# Designing a minibinder for QueE

The target was 7-carboxy-7-deazaguanine synthase (QueE) from Hyperthermus butylicus.

Target sequence: MSRSARRKTSALNTVLRVVEVFASIQGEGPFTGTYSVFVRLAGCNLRCPFCDTRYAWSLEAGKPLGVEELVEEIARYEPSLVVITGGEPLLQRHPLNSLVEGLESLGLRVQLETNGILPAPARDEQLWRVYHVVSPKDVPVRVPGAKLHPSWVDYARATGRAWFKFLVANEQHVREVAEYVAKLGIPRSRVYIMPLTPEKLDMKELLELHSRIASLAVKWRLNFSPRLHLLVQLP

Starting binder: SDEFKKRFEEVVRKMEELIRRYEETGDEKYLEEALRLAEEAVRLARESGDPELIDEALNLLAIVLFLLGRFEEADRVLEEAMKIWEEH

Co-folded model of the target and the binder:
């Protein structure tokens, strides 16, 4: 066995495969409305039929960037939030921890988006201290192999730094989400339901969908997540 | 049978522990052993005939292949899992 990825990281040549870096508004979840820099990492361990970022599925879609260079690029945007997304960012866990360390040393607030199949952060990881929005893909649409790792519920309880976000199209989906989170012991205060937007919708249709899902959120006493960036036509 | 599922779960548990040790140490030998277990999990799942177990095993195999840097293999495995999903 050659020198491990840990040795390469400690040699200060830590590299992430990055699809894109851009400024926008966080349109989803608990930080909706925040001026953000998005860092989309390459590679995903799922092939969801409703994925709107299919271009990030292959790790080969990412350009190799050094962590220090990436931190400097992100800092120039002066973000209120750094959103790490992808693909599935936890496939690049080791260099991702280095990125988080760099961003935190500059006082930048970080949120990770994950499908939750890989385990939640351990206490000694830099990722332990950042916020996580976990989007399980085994409910209401059952994507094969998309089993939420149970450590995410434990992590959410221990830290208060994780929320769970579900794409829903109708009340039956909301019922399935409610049953799922109750079974797992996820408190309603940590649960968001968000409109499943499977194709291009005109603005009227998009607003009507948001209204229907928001009304269901109220009825079922769950948090509502918009897709605000779609409503205001931002990336 | 129940014995296939019980053995499958045991193999998956061992594989997850090896992935955790890789994450803690950076030592790729843990991933190489995890790959062997992921392949065994796929074999067990196929013998069971349960499409949900097959899809779960393929996803786990793809994760290990991604961590090993074997991206084309991981992509093919995930495409197979998607085909099974679309048929069901």
């Amino acid at each position: 066995m050659s020198r491990s990825a840990r040795r390469k990281t400690s040699a200060l040549n830590t590299v992430l495969r990055v699809v894109e870096v851009f400024a926008s508004i966080q349109g989803e979840g608990p930080f909706t409305g925040t001026y953000s820099v998005f860092v989309r990492l390459a590679g995903c361990n799922l092939r969801c039929p409703f994925c709107d970022t299919r271009y990030a599925w292959s790790l080969e879609a990412g350009k190799p960037l050094g962590v220090e260079e990436l931190v400097e690029e992100i800092a120039r945007y002066e973000p209120s939030l750094v959103v790490i997304t992808g693909g599935e960012p936890l496939l690049q866990r080791h260099p991702l921890n280095s990125l988080v360390e760099g961003l935190e040393s500059l006082g930048l607030r970080v949120q990770l988006e994950t499908n939750g199949i890989l385990p939640a952060p351990a206490r000694d990881e830099q990722l332990w201290r950042v916020y996580h929005v976990v989007s399980p893909k085994d409910v209401p649409v059952r994507v094969p192999g998309a089993k939420l790792h149970p450590s995410w519920v434990d992590y959410a309880r221990a830290t208060g730094r994780a929320w769970f976000k579900f794409l829903v199209a109708n009340e039956q989906h909301v019922r399935e989400v409610a049953e799922y989170v109750a079974k797992l012991g996820i408190p309603r205060s940590r649960v968001y339901i968000m409109p499943l937007t499977p194709e291009k919708l005109d603005m009227k249709e998009l607003l009507e969908l948001h209204s229907r899902i928001a009304s269901l959120a109220v009825k079922w006493r769950l948090n509502f997540s918009p897709r605000l960036h779609l409503l205001v036509q931002l990336p | 049978s129940d014995e296939f599922k019980k053995r499958f779960e045991e193999v998956v548990r061992k594989m997850e522990e090896l992935i955790r040790r890789y994450e803690e140490t950076g030592d790729e030998k843990y991933l190489e052993e995890a790959l062997r277990l992921a392949e065994e999990a796929v074999r067990l799942a196929r013998e069971s005939g349960d499409p949900e177990l097959i899809d779960e095993a393929l996803n786990l195999l793809a994760i290990v292949l991604f961590l090993l840097g074997r991206f084309e293999e991981a992509d093919r495995v995930l495409e197979e899992a998607m085909k099974i999903w679309e048929e069901h």

All structures and binding outcomes here were predicted by computer, not measured.

## 1. R20->Y/D55->S

Binder R20 had no lasting target contact, while D55 rested against target P144. The design was expected to be a weaker binder than the start, which remained the incumbent. It could not be placed reliably on the target, so contacts offered no explanation.

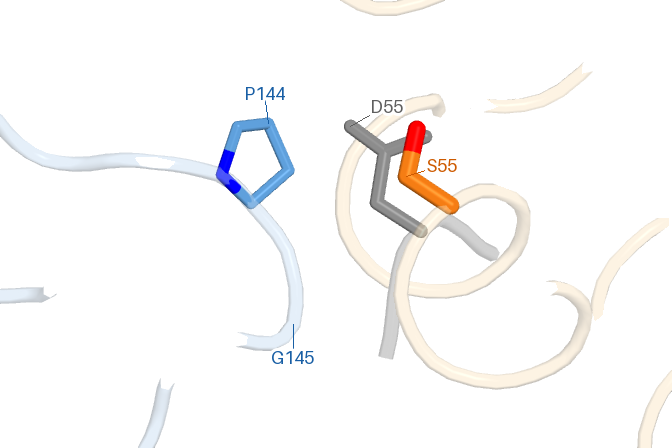
D55->S near target P144 and G145, with the old side chain gray, the new one orange and target residues blue. Each close-up shows one of several predicted models, with close polar atoms joined by dashes; a bond that most other predictions lack is treated as absent in the text.

## 2. D55->S/D75->A

The same serine substitution accompanied removal of binder D75's salt bridge to target R47. A weaker binder was again predicted. Its placement was uncertain, though losing the charge pair plausibly contributed.

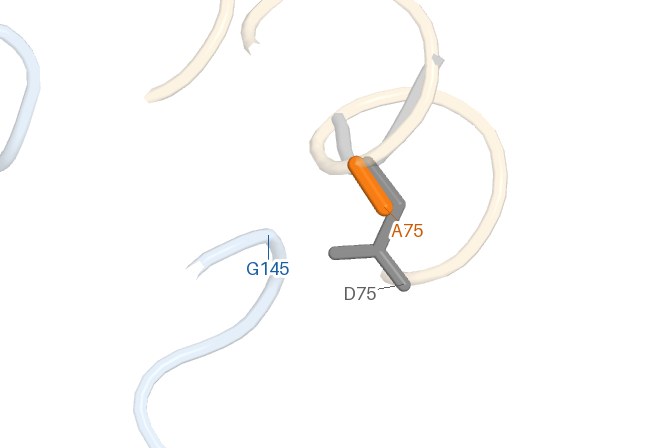
D75->A, with the old binder overlaid on the new pose and target G145 drawn.

## 3. D55->A

Only binder D55, lying against target P144, changed. This design was expected to be a much stronger binder and became the incumbent. Alanine kept the proline contact, while binder E16 gained a hydrogen bond to target H149, and binder E23 one to the backbone of target H94. A small, neutral side chain probably suited the proline ring better than a carboxylate, which is costly to shield from water.

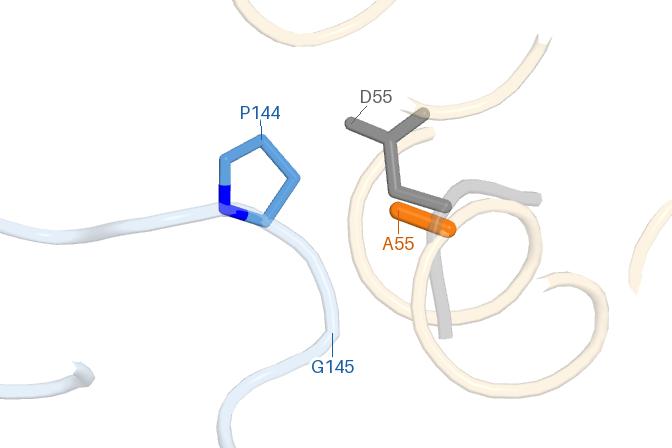
D55->A beside target P144 and G145.

## 4. E28->Y/W85->L

Binder E28 lacked a regular partner, whereas W85 covered target P49, R142, V143 and P144. The prediction was a weaker binder, and neither change was kept. Y28 remained unengaged, and L85 reached only target P144. The lost aromatic surface may have outweighed a new salt bridge between binder E56 and target K147.

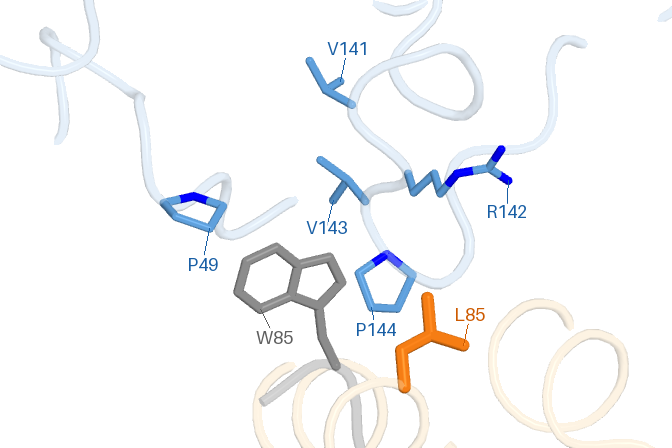
W85->L near target P49, R142, V143 and P144.

## 5. A55->S/F66->Y

Binder A55 touched target P144, and F66 lay against target C44, L59 and L91. Expected to be a much weaker binder, the design was set aside. No dependable pose emerged. An added hydroxyl might have suited the nonpolar patch poorly, but neither change could be singled out.

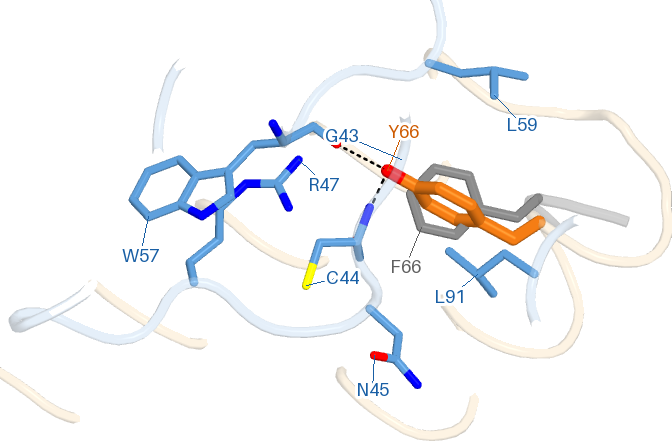
F66->Y among target C44, N45, L59 and L91.

## 6. A55->S/E56->D

Binder A55 sat on target P144, while E56 grazed target G145 and K147. The incumbent stayed, since a much weaker binder was predicted. S55 retained the proline contact and D56 hydrogen-bonded to the backbone of target G145. However, the binder shifted, losing contacts from its E16, E23 and N59, which perhaps cost more than the new bonds supplied.

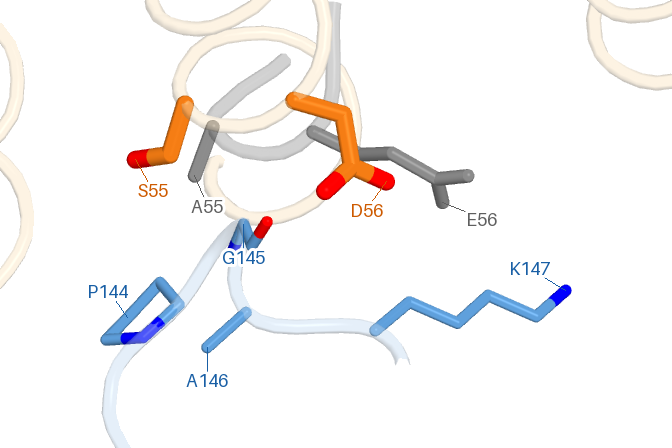
A55->S/E56->D alongside target P144 through K147.

## 7. A55->S/F66->L

Serine again replaced binder A55 beside target P144, and leucine replaced the ring touching target C44, L59 and L91. The result was expected to be a slightly stronger binder, and both changes were carried forward. S55 still met target P144, and L66 contacted target N45 and L91. Binder F71 also reached target E60, and binder M82 target P144. The smaller leucine may have let the neighboring helix settle closer.

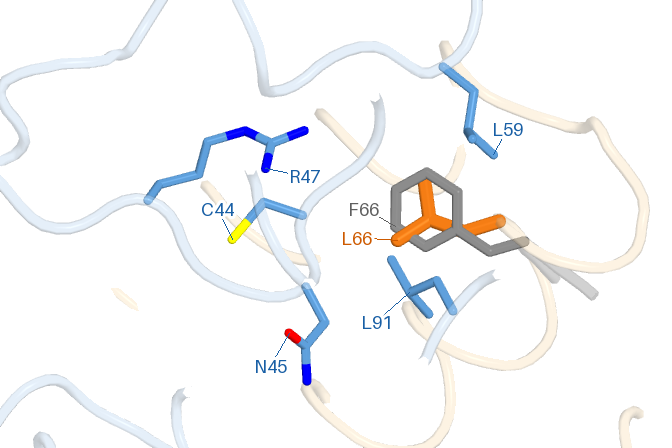
F66->L among target C44, N45, L59 and L91.

## 8. R20->L/L66->F

Binder R20 had no persistent partner, and L66 touched target N45 and L91. This pair was predicted to make a much weaker binder and was dropped. L20 stayed out of contact, while F66 met target C44 and L91. The contacts just gained by binder F71 and M82 disappeared, suggesting that the ring hindered their approach.

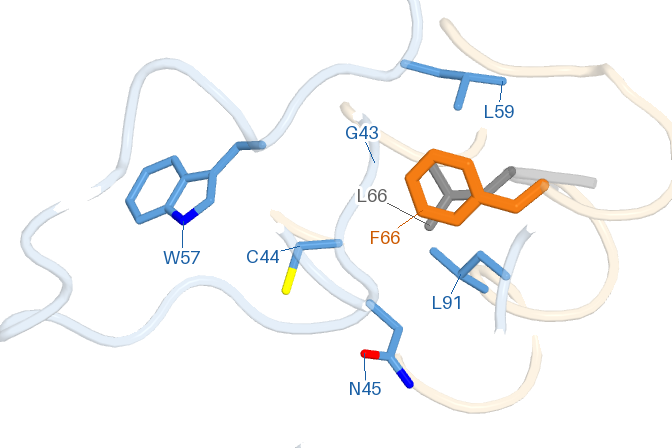
L66->F near target C44, N45 and L91.

## 9. I19->A/E23->L/L66->F

Binder I19 made no sustained target contact, E23 lay against target R93, and L66 against target N45 and L91. A much weaker binder was expected, leaving the incumbent in place. Without a trustworthy pose, the cause remained open: possibilities included added bulk at 66 and loss of an acid near the arginine.

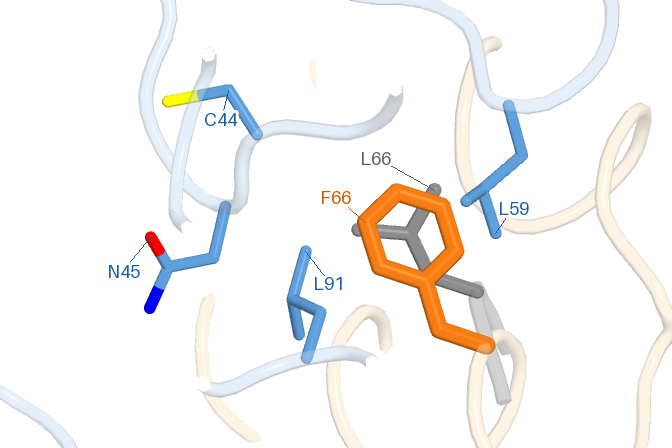
L66->F with target C44, N45, L59 and L91.

## 10. R70->D/A81->S/W85->Y

Binder R70, in a loop, had no stable target contact; A81 brushed target P144, and W85 rested on target R142 and P144. The design was expected to be a stronger binder and took over as incumbent. D70 and S81 remained peripheral, and Y85 kept only the proline contact. Binder S55 now hydrogen-bonded to the backbone of target G145, while binder N59 switched its bond from the backbone of target N45 to that of P144. A better fit along this target loop was a plausible reason, though no single change could be credited.

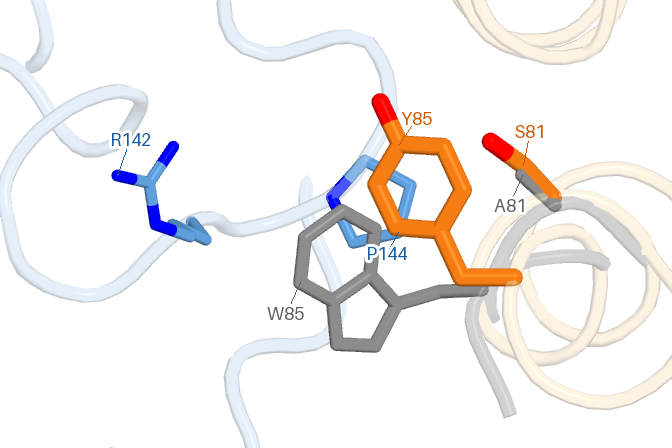
A81->S/W85->Y near target R142 and P144.

## 11. N59->Q/L66->Y

Binder N59 bonded to the target backbone at P144 and touched G145; binder L66 met target N45 and L91. Enlarging both gave a design predicted to be a much weaker binder, and it was discarded. Q59 touched target I117 and G145 without the hydrogen bond, while Y66 bonded to target R47 and the backbone of C44. The binder moved and lost its S55 hydrogen bond, suggesting that the larger residues did not fit the earlier arrangement.

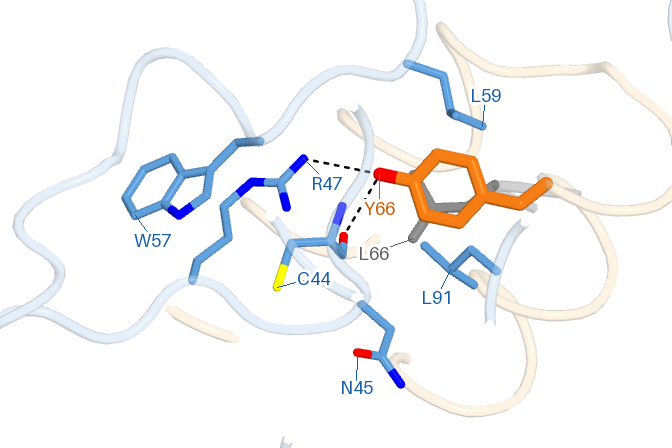
L66->Y among target C44, R47, L59 and L91.

## 12. L66->F/D70->R/S81->A

Three binder positions reverted: L66, against target N45 and L91; the unpartnered D70; and S81, skimming target P144. The expectation was a weaker binder, so the incumbent held. F66 contacted target C44, L59 and L91, while R70 and A81 stayed marginal. Binder S55 lost its hydrogen bond and E23 left target R93, possibly reflecting poorer seating around the ring.

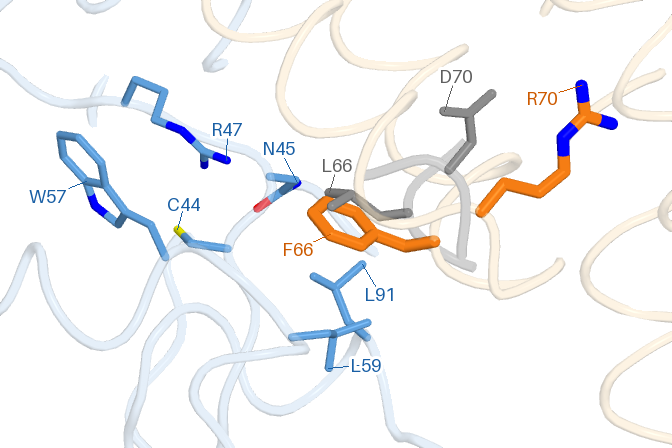
L66->F/D70->R with target C44, N45, L59 and L91.

## 13. E24->R/E56->Y/M82->W

Binder E24 had no consistent partner, E56 scarcely reached target G145 and K147, and M82 lay across target R47, P49 and P144. The design was expected to be about as strong a binder as the incumbent, which was retained. R24 formed a salt bridge with target D124, and Y56 leaned on target K147. W82 kept methionine's contacts, adding target V143 and a hydrogen bond to the backbone of R47. Loss of binder S55's hydrogen bond may have offset these gains.

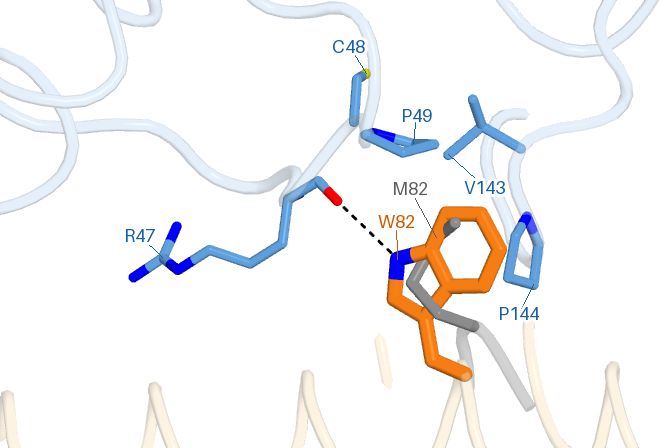
M82->W near target R47, P49, V143 and P144.

## 14. L66->F/S81->A/Y85->W

Binder L66 contacted target N45 and L91; S81 grazed target P144, on which binder Y85 rested. These reversions were predicted to give a much weaker binder and were not kept. F66 met target L59 and L91, and A81 lost contact. W85 spread over target P49 and R142 through P144, bonding to the R142 backbone. Yet binder S55 and N59 lost their bonds to that loop, which apparently mattered more than broader coverage.

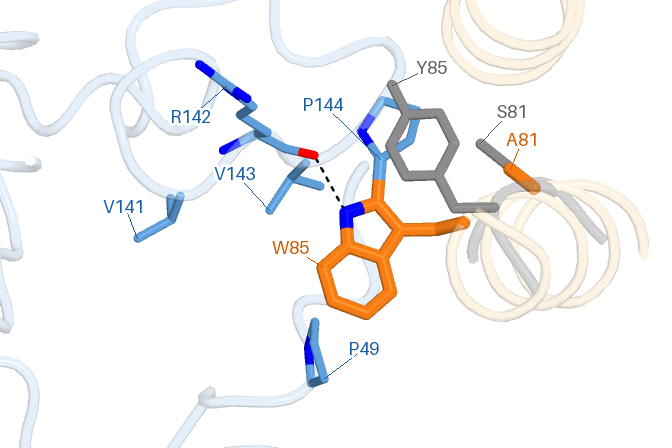
S81->A/Y85->W near target P49, R142 and P144, with the old binder overlaid on the new pose.

## 15. E56->Y/M82->W

Binder E56 lightly touched target G145 and K147, and M82 spanned target R47, P49 and P144. A much weaker binder was expected, and the incumbent stood. The pose shifted: Y56 lay on target G145 and K147, W82 reached only target R47, and binder S55 and N59 lost their backbone partners. Design 13 differed only by E24->R, so its salt bridge may have steadied an otherwise unfavorable pair.

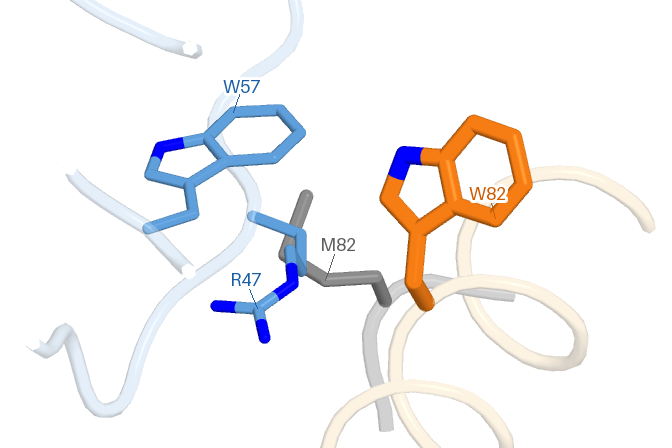
M82->W near target R47 and W57, with the old binder overlaid on the new pose.

## What the predictions favored

Design 10 was best overall, carrying D55->S/F66->L/R70->D/A81->S/W85->Y. It was expected to be a much stronger binder than the start, with moderate confidence in its modelled interface.

Final binder: SDEFKKRFEEVVRKMEELIRRYEETGDEKYLEEALRLAEEAVRLARESGDPELISEALNLLAIVLLLLGDFEEADRVLEESMKIYEEH

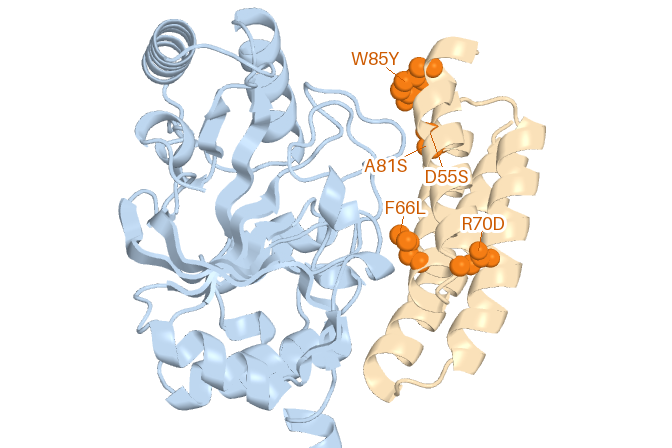
The final complex, with the target pale blue, the binder pale orange and side chains differing from the start as orange spheres.

The binder's third and fourth helices carried most of the interface. Against target P144 and G145, the predictions favored a small, neutral residue at binder position 55, with N59 supplying a backbone hydrogen bond. Alanine at 55 helped alone; serine advanced only alongside L66. Facing target N45 and L91, leucine was preferred at 66: every design that introduced phenylalanine or tyrosine there fell behind, although each carried other changes.

The best design retained nonpolar packing through binder I63, L67, F71, L78 and M82, and an aromatic residue at 85 against target P144. Its acidic E23 and D75 paired with target R93 and R47, respectively. The predictions argued against a carboxylate at binder position 55 and, less directly, against removing those acids, putting leucine at 85, lengthening 59, or enlarging 56 and 82 together. Extra contacts brought no predicted advantage when the hydrogen bonds to the target's P144–G145 backbone were disrupted.